# Side-chain edits to a minibinder against a Vibrio aminoacyl-tRNA deacylase

A phenylalanine one place from the end of the chain is the landmark of this site on the target, an aminoacyl-tRNA deacylase from Vibrio. It shares a loop with a leucine and an arginine, and the 63-residue minibinder meets that loop with both its helices.

Target sequence: MNPNRDSQVLEFLRQQQVPHRLLLQQEAAVTIAAAAILRGVRPAQMVKCILLRDMRERYALACVPGDLSVDPKKVRSYLGWKRMTCATRDQVLQVTGYAVGAVPPLQLKTPMPILFDPKITQEPEITISSGHLYASIAMQVNDLVQLVQPSLISIHREPLFD

Starting binder: DLEERLKKEAKKAIKKAFKEFQRRLAKRAGGLSPEEIRKLKRRFMDDQYQEHGYVEEELPLGE

Co-folded model of the target and the binder:
Amino acid sequence: MNPNRDSQVLEFLRQQQVPHRLLLQQEAAVTIAAAAILRGVRPAQMVKCILLRDMRERYALACVPGDLSVDPKKVRSYLGWKRMTCATRDQVLQVTGYAVGAVPPLQLKTPMPILFDPKITQEPEITISSGHLYASIAMQVNDLVQLVQPSLISIHREPLFD
Amino acid sequence: DLEERLKKEAKKAIKKAFKEFQRRLAKRAGGLSPEEIRKLKRRFMDDQYQEHGYVEEELPLGE
């Protein structure tokens, strides 16, 4: 039994008849490496969603594999927006309806552009957040892309060293 | 209570990551200008903020 009957992401997946598996955790994880262990997956199989904002309070959700970081310059260049930064923890909750670390690329409180790095699609099975820190969802990447209809654009950072 | 514990664990993870960053930076320091070092440190801080959200207190990053 899990407390996930309040997850609008799971409800949406059930309504859309999308195959998925619920992955329950005994604890919340603060790093991608720890979360991957708890989910029983590799970091590359995790879809990490980062909320960015520009100077005019426009928001976009930038998604990369868990082992990569988002490059805000690539995001703003694609959108034709000016300087972008990560939203604050309060803005993430207010704008998406989810806490930092629990943001899925579905069922966001506020409509916004959603960008997926194509490297996400290199993994046939991936995980997303359920909207709750103790639960994530495994599903086929092609199903996720079909549901989200994201812009597929390279937005990951190059490695810091070498 | 939970949120406080998670914040404490995030700070610990950031401190560990910073030690590794400093070690890797030291390996390359002789070939980098002061401006390049500043850019790398800014990149490191941006990556940590991206991973954990806003960090309320300044970390001792060797200013």
């Amino acid at each position: 039994m899990n407390p996930n009957r309040d997850s609008q992401v799971l409800e949406f997946l059930r309504q859309q008849q999308v195959p998925h598996r619920l992955l329950l955790q005994q604890e919340a994880a603060v790093t991608i490496a720890a979360a991957a262990i708890l989910r029983g997956v590799r970091p590359a199989q995790m879809v990490k969603c980062i909320l960015l904002r520009d100077m005019r309070e426009r928001y976009a959700l930038a998604c990369v594999p868990g082992d990569l970081s988002v490059d805000p310059k690539k995001v703003r260049s694609y959108l034709g927006w000016k300087r972008m930064t990560c939203a604050t923890r309060d803005q993430v909750l207010q704008v998406t309806g989810y806490a930092v670390g629990a943001v899925p690329p579905l069922q966001l409180k506020t409509p916004m552009p959603i960008l997926f790095d194509p490297k996400i699609t290199q993994e046939p099975e991936i995980t997303i957040s359920s909207g709750h820190l103790y639960a994530s969802i495994a599903m086929q990447v092609n199903d996720l892309v079909q549901l989200v209809q994201p812009s597929l654009i390279s937005i990951h950072r190059e490695p810091l060293f070498d | 209570d939970l949120e406080e514990r998670l914040k404490k664990e995030a700070k610990k993870a950031i401190k560990k990551a910073f030690k590794e960053f400093q070690r890797r930076l030291a390996k390359r320091a002789g070939g980098l200008s002061p401006e390049e070092i500043r850019k790398l440190k800014r990149r490191f801080m941006d990556d940590q903020y991206q991973e954990h959200g806003y960090v309320e207190e300044e970390l001792p990053l060797g200013e």

Nothing here is measured in a lab: the structures are computed, and each effect is called from a model's assessment of the interface.

At the start, binder Phe21, Arg24, Arg28, Leu40 and Arg43 gather around target Leu160 and Phe161. Along the second helix, binder Asp47 and Glu51 pair with target Arg157 and Lys48, while Gln50 and His52 hydrogen-bond to the target's backbone. Every edit is to the binder, and each candidate is compared with the parent, the best design so far.

## Leu40→Ile/Arg43→Trp/Asp47→Thr

Taken alone, the Leu40→Ile/Arg43→Trp/Asp47→Thr variant is predicted to bind less tightly than the parent. Trp43 removes a positive charge near target Arg157 but gives up the hydrogen bond to the backbone of target Glu158. Thr47 reduces a salt bridge with Arg157 to a hydrogen bond. These polar losses may outweigh Ile40's added reach to target Phe161.

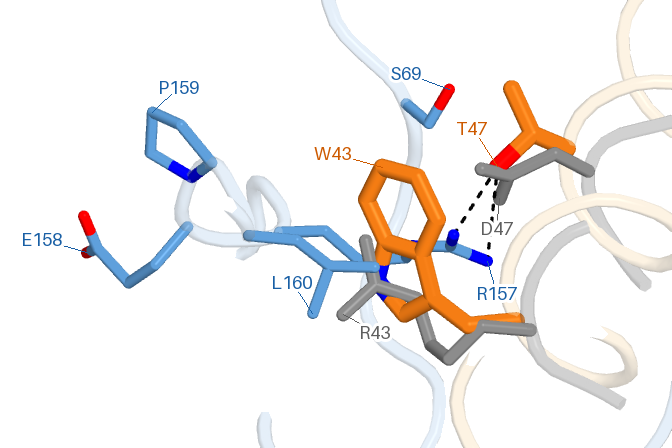
Arg43→Trp and Asp47→Thr near target Ser69, Arg157 and Leu160, with old side chains gray, new ones orange and target residues blue. Here and below, any dashes link polar atoms that lie close in one sampled model; a bond that most other predictions lack is treated as absent in the text.

## Phe21→Tyr/Asp46→Asn/Tyr49→His/His52→Asp

Phe21→Tyr/Asp46→Asn/Tyr49→His/His52→Asp makes predicted binding far weaker. The model cannot place this candidate reliably, so only the parent offers clues. There, Phe21 lies against target Leu160 and Phe161, Tyr49 rests on target Cys86, and His52 bonds to the backbone of target Val30. More polar replacements could disturb any of these.

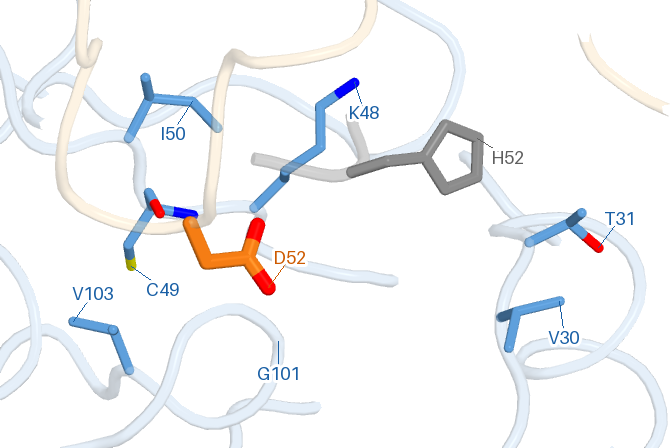
His52→Asp laid onto the parent's pose, near target Val30, Thr31 and Lys48.

## Leu6→Pro/Asp47→Glu/Tyr49→Glu

Introduce Leu6→Pro/Asp47→Glu/Tyr49→Glu and what you get is a decline in predicted binding. Pro6, a poor helix former, leaves target Ala28 and Val30, and Glu49 only grazes target Cys86. Glu47 trades the salt bridge with target Arg157 for a hydrogen bond to target Ser69. Binder Phe21 and Arg24 also lose hold of the target's tail, so reduced packing is a plausible cause.

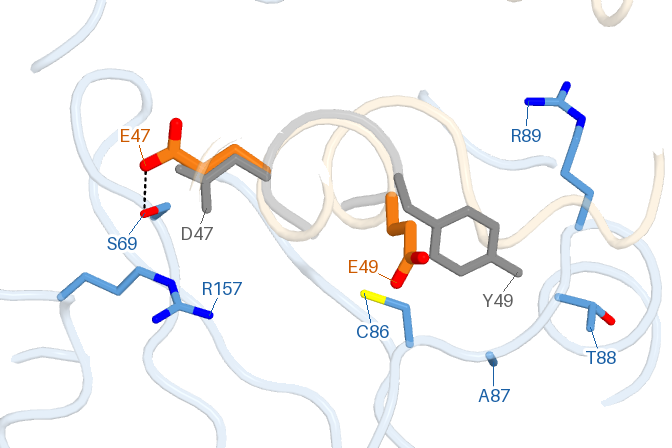
Asp47→Glu and Tyr49→Glu with target Ser69, Cys86 and Arg157.

## Arg24→Lys/Gln50→Ala/Glu51→Leu

If Arg24→Lys/Gln50→Ala/Glu51→Leu goes ahead, the parent is expected to be the better binder by far. No dependable pose emerges. The parent's Gln50 fits among target Ile50, Ser69, Val70 and Cys86 and bonds to the Val70 backbone, which alanine's methyl group cannot do. Leu51 likewise cannot form the salt bridge with target Lys48. Either loss could matter.

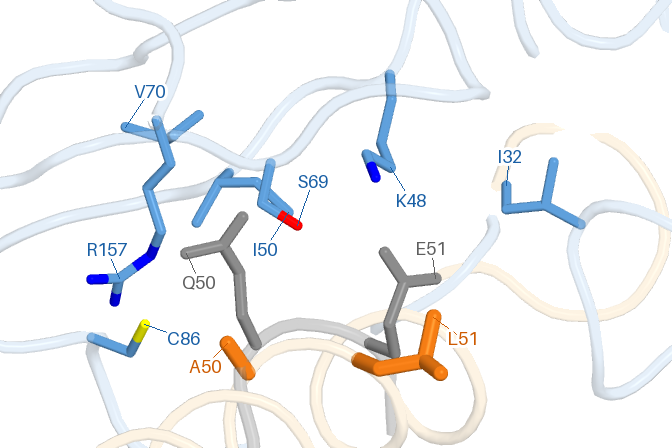
Gln50→Ala and Glu51→Leu laid onto the parent's pose, near target Lys48, Ile50 and Val70.

## Leu6→Phe/Ala13→Val/Arg43→Ile/Glu51→Arg

The Leu6→Phe/Ala13→Val/Arg43→Ile/Glu51→Arg variant is predicted to bind far less tightly than the parent. Its placement is uncertain, but in the parent's arrangement Arg51 would face target Lys48 with a like charge. Ile43 also lacks the side-chain donor that arginine offers the backbone of target Glu158.

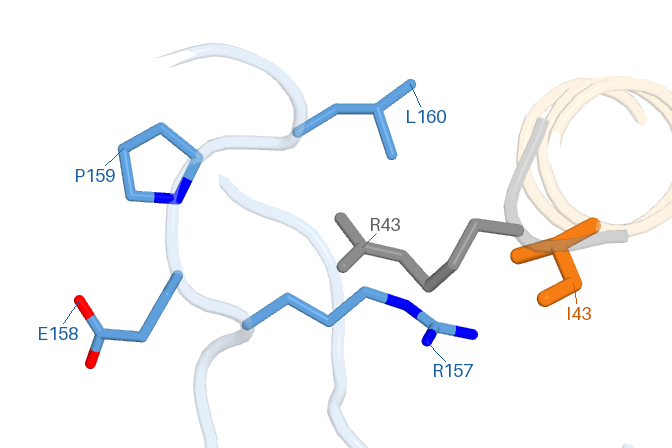
Arg43→Ile laid onto the parent's pose, beside target Arg157, Glu158, Pro159 and Leu160.

## Arg28→His/Asp46→Ala/Glu51→Arg/His52→Arg

Arg28→His/Asp46→Ala/Glu51→Arg/His52→Arg makes computed binding much weaker, with no trustworthy pose. The charge facing target Lys48 is again reversed, and Arg52 adds another positive charge beside it. The shorter, mostly neutral His28 is also unlikely to keep arginine's salt bridge with target Asp162.

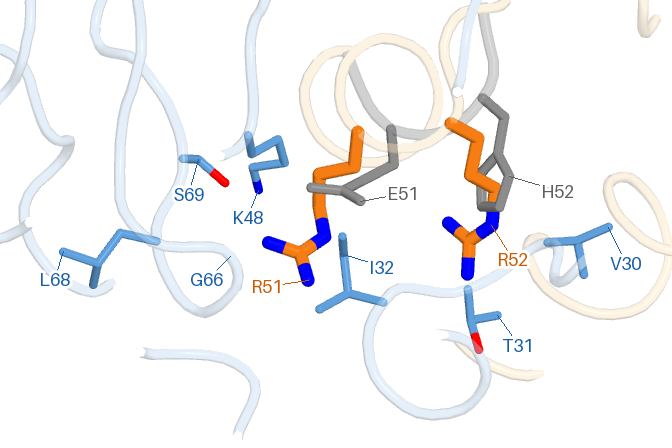
Glu51→Arg and His52→Arg laid onto the parent's pose, near target Val30, Ile32 and Lys48.

## Asp46→Glu/Asp47→Glu/Glu51→Asp

Introduce Asp46→Glu/Asp47→Glu/Glu51→Asp and predicted binding improves. Each position keeps its charge and changes only its reach. Asp46 merely brushed target Arg157, whereas the longer Glu46 forms a salt bridge with it. Glu47 gives up its own bridge and lies against target Ser69 and Arg157, while Asp51 still pairs with target Lys48. The gain may come from better-placed acids, though no edit is isolated. This candidate becomes the parent.

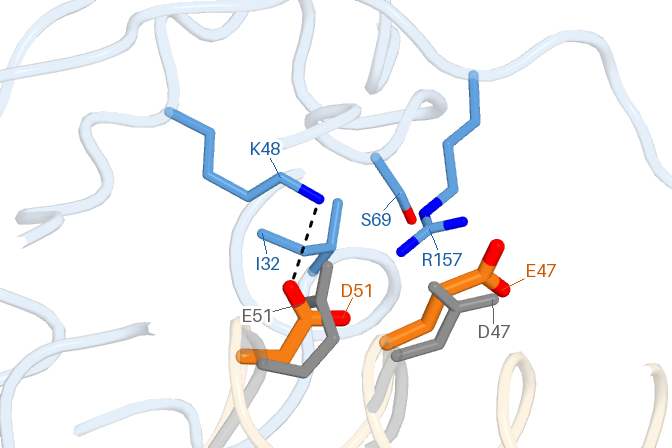
Glu51→Asp and Asp47→Glu with target Ile32, Lys48, Ser69 and Arg157.

## Phe21→Leu/Arg24→Leu/Asp51→Ala

If Phe21→Leu/Arg24→Leu/Asp51→Ala goes ahead, the parent is expected to remain much the better binder. The model finds no convincing pose. Ala51 removes the partner of target Lys48, and the leucines offer target Phe161 neither Phe21's flat ring nor Arg24's long reach.

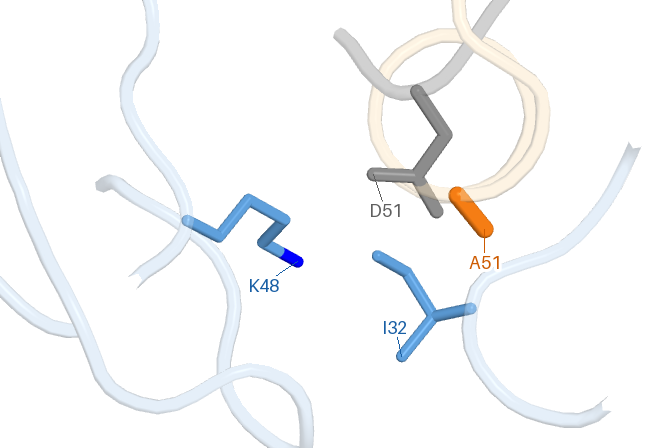
Asp51→Ala with target Ile32 and Lys48.

## Phe21→Val/Arg28→Val/Gly53→Glu

The Phe21→Val/Arg28→Val/Gly53→Glu variant is predicted to bind far less tightly than the parent, and its position is unresolved. Valine is short and suits helices poorly, so both replacements could weaken the packing around target Phe161. Gly53 sits in the loop after the second helix, just touching target Arg89 and Val100, where a side chain might crowd the site or restrict the turn.

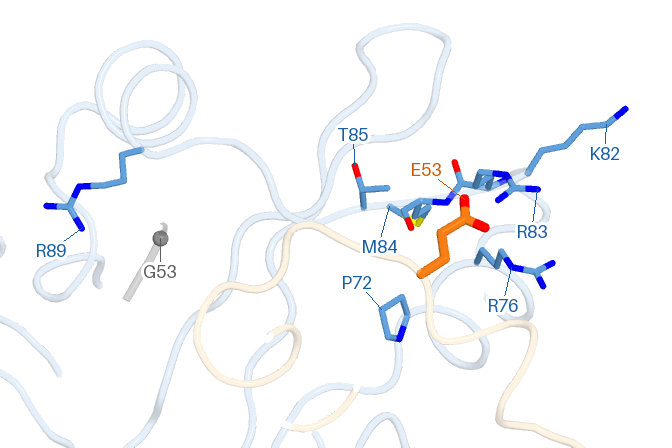
Gly53→Glu laid onto the parent's pose, near target Pro72, Thr85 and Arg89.

## Leu6→Tyr/Ala10→Leu/Arg28→Ile

Leu6→Tyr/Ala10→Leu/Arg28→Ile makes predicted binding weaker. Tyr6 still rests on target Ala28 and Val30, Leu10 only skims Val30 as alanine did, and Ile28 keeps contact with target Phe161. The added bulk finds no new partners, but the contacts do not explain the decline.

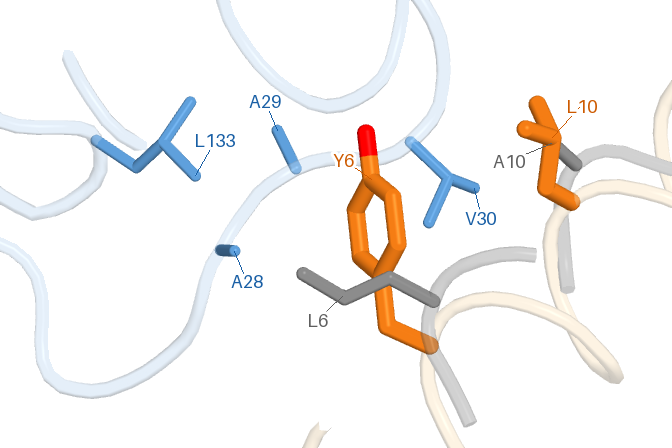
Leu6→Tyr and Ala10→Leu near target Ala28, Val30 and Leu133.

## Arg28→Ile/Arg43→Phe/Tyr54→Glu

Introduce Arg28→Ile/Arg43→Phe/Tyr54→Glu and predicted binding falls steeply, leaving no reliable pose. Ile28 was compatible with a pose in the previous candidate, which directs suspicion toward the other edits. Phe43 cannot make arginine's bond to the backbone of target Glu158, and Glu54 removes the ring that lay against target Arg89.

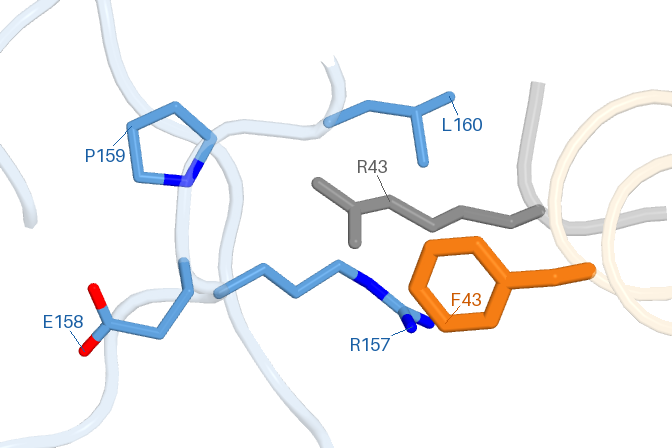
Arg43→Phe laid onto the parent's pose, beside target Arg157, Glu158 and Leu160.

## Glu9→Tyr/Ala10→Phe/Phe21→Met/Gln50→Glu

If Glu9→Tyr/Ala10→Phe/Phe21→Met/Gln50→Glu goes ahead, the parent is expected to bind far better. Met21 keeps the contacts with target Leu160 and Phe161. Glu50 still bonds to the backbone of target Val70 and adds a salt bridge with target Lys48, though it leaves target Cys86. Neither Tyr9 nor Phe10 settles on the target, and binder His52 loses its backbone bond to target Arg89. These losses, or the cost of partly burying a charge at position 50, may outweigh the new bridge.

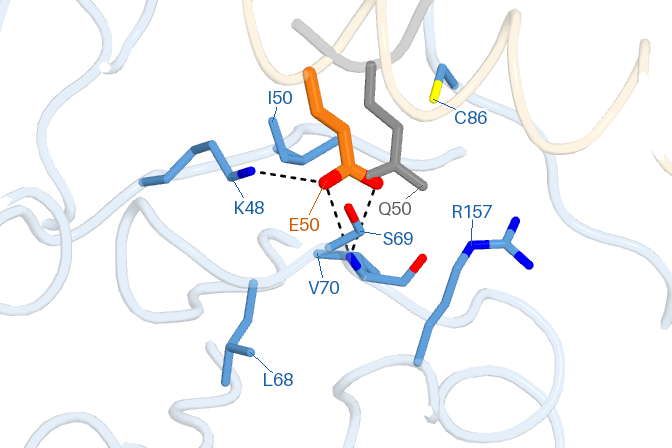
Gln50→Glu among target Lys48, Ile50, Ser69, Val70 and Cys86.

## Arg24→Glu/Glu47→Asp/Tyr54→Leu

The Arg24→Glu/Glu47→Asp/Tyr54→Leu variant may well bind as tightly as the parent, by the model's estimate. Glu24 leaves target Phe161 and Leu54 hardly meets target Arg89, but Asp47 recovers its salt bridge with target Arg157. Binder Glu3 and Lys7 now reach Arg89, while His52 loses its bond to target Val30. Gains and losses appear to cancel, and the parent stays.

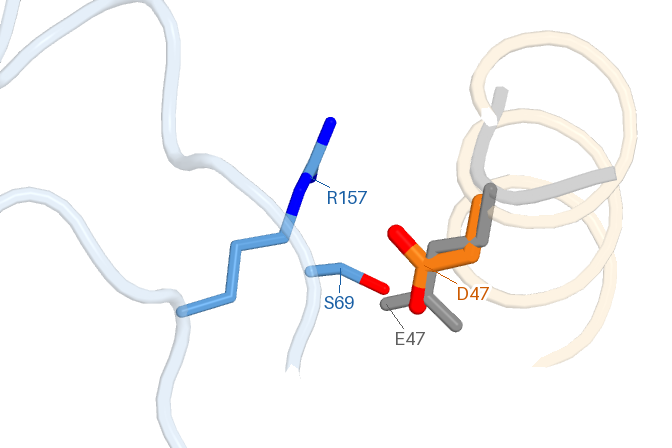
Glu47→Asp with target Ser69 and Arg157.

## Phe21→Ile/Arg24→Glu/Tyr49→Asn

Phe21→Ile/Arg24→Glu/Tyr49→Asn makes predicted binding far weaker, and no pose is credible. The previous candidate tolerated both Glu24 and the loss of Tyr49's contact with target Cys86. That makes Ile21, which lacks a ring to lay against target Leu160 and Phe161, the leading suspect, although it is not tested alone.

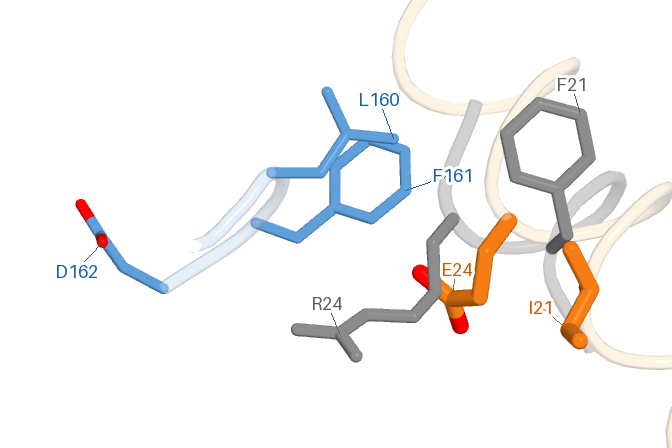
Phe21→Ile and Arg24→Glu laid onto the parent's pose, near target Leu160, Phe161 and Asp162.

## Lys15→Arg/Arg42→Lys/Met45→Leu

Introduce Lys15→Arg/Arg42→Lys/Met45→Leu and what you get is an improvement in predicted binding. None of these helical positions touches the target consistently, before or after. Binder Tyr54 gains a hydrogen bond to target Arg89, perhaps through a small shift in how the helices sit, but the edited residues' contacts offer no explanation. This candidate becomes the parent.

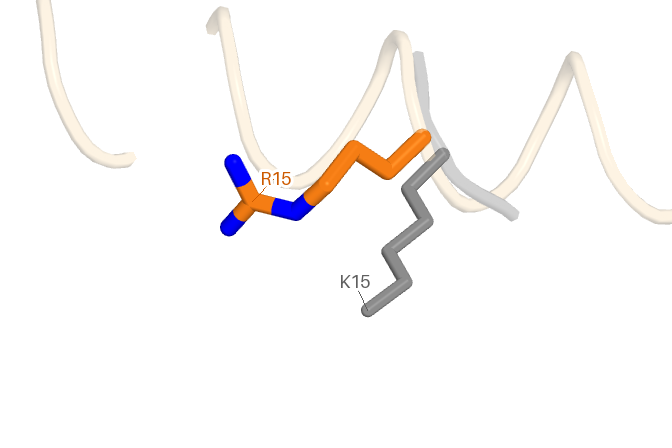
Lys15→Arg, with no target residue close enough to be drawn.

## Glu9→Ala/Leu40→Lys/Glu56→Lys

If Glu9→Ala/Leu40→Lys/Glu56→Lys goes ahead, the parent is expected to be roughly matched as a binder. Ala9 still touches target Val30, and Lys56 remains clear of the target. Leu40 packed only on target Leu160, whereas Lys40 also reaches target Phe161 and hydrogen-bonds to the Leu160 backbone. Losses elsewhere, including binder Tyr54's bond to target Arg89, may offset this. The parent stays.

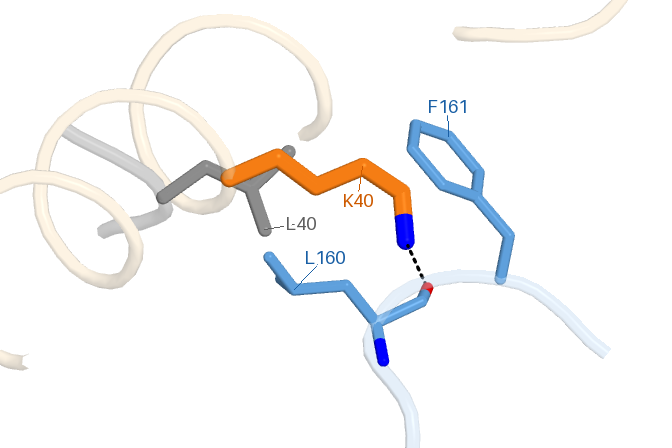
Leu40→Lys with target Leu160 and Phe161.

## Glu9→Ala/Leu40→Lys/Tyr54→Leu/Val55→Thr

The Glu9→Ala/Leu40→Lys/Tyr54→Leu/Val55→Thr variant is predicted to bind more tightly than the parent. Ala9 and Lys40 repeat their contacts, and Thr55 makes no lasting one. Leu54 gives up tyrosine's hydrogen bond but packs on target Arg89, which also pairs with binder Glu3 and meets binder Lys7. Both contacts appeared in the earlier Leu54 candidate, suggesting that the smaller side chain lets the first helix approach. Binder His52 loses its bond to target Val30. Since Ala9, Lys40 and Leu54 all featured in neutral candidates, the gain belongs to the combination, which is carried forward.

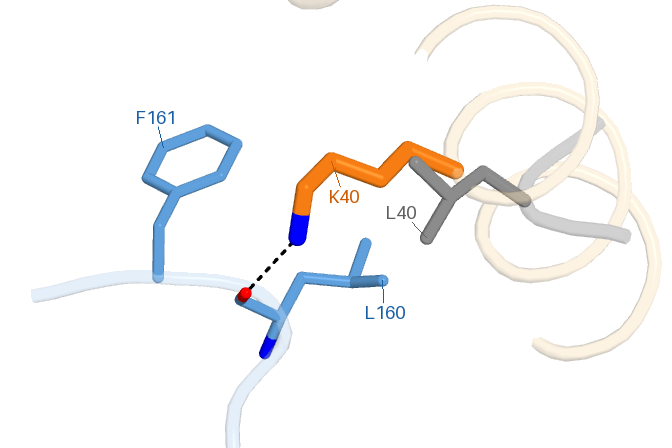
Leu40→Lys beside target Leu160 and Phe161.

## What the target asks of a binder

That last candidate is the best overall, with a confidently modelled interface and predicted binding far better than the start's. It carries Asp46→Glu/Asp47→Glu/Glu51→Asp, Lys15→Arg/Arg42→Lys/Met45→Leu and Glu9→Ala/Leu40→Lys/Tyr54→Leu/Val55→Thr.

Final binder: DLEERLKKAAKKAIRKAFKEFQRRLAKRAGGLSPEEIRKKKKRFLEEQYQDHGLTEEELPLGE

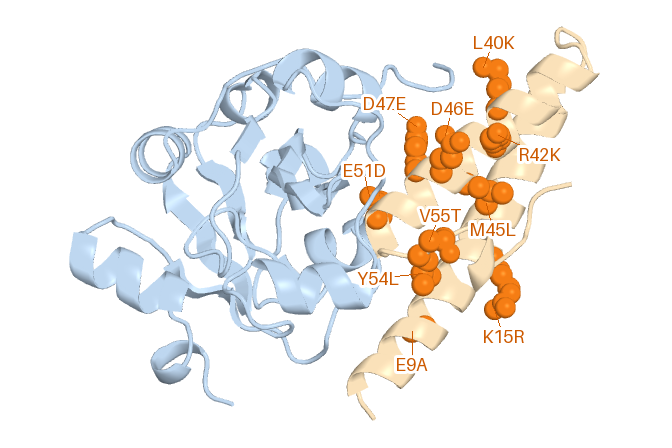
The whole final complex, with the target pale blue, the binder pale orange and side chains that differ from the start as orange spheres.

Edits always came in groups, so each preference is an inference. Around target Leu160 and Phe161, the predictions favor phenylalanine at binder position 21, supported by Arg28 and Phe44. They also favor long side chains that both pack and bond to the target's backbone: Arg43, despite its proximity to target Arg157, and Lys40 in the right combination. Position 24 is more forgiving.

Along the second helix, they favor acids at binder positions 46 and 47 for target Arg157, an acid at 51 for target Lys48, and neutral Gln50 for the backbone of target Val70. Target Arg89 is best served by the backbone of binder His52 and Gly53, together with Leu54, Glu3 and Lys7.

The predictions argue against replacing binder Phe21, Gln50 or His52, putting a hydrophobic residue at 43, removing or reversing the charge at 51, and adding bulk at 6, 9 or 10 near target Val30. Every candidate containing such an edit is predicted to bind less well than its parent.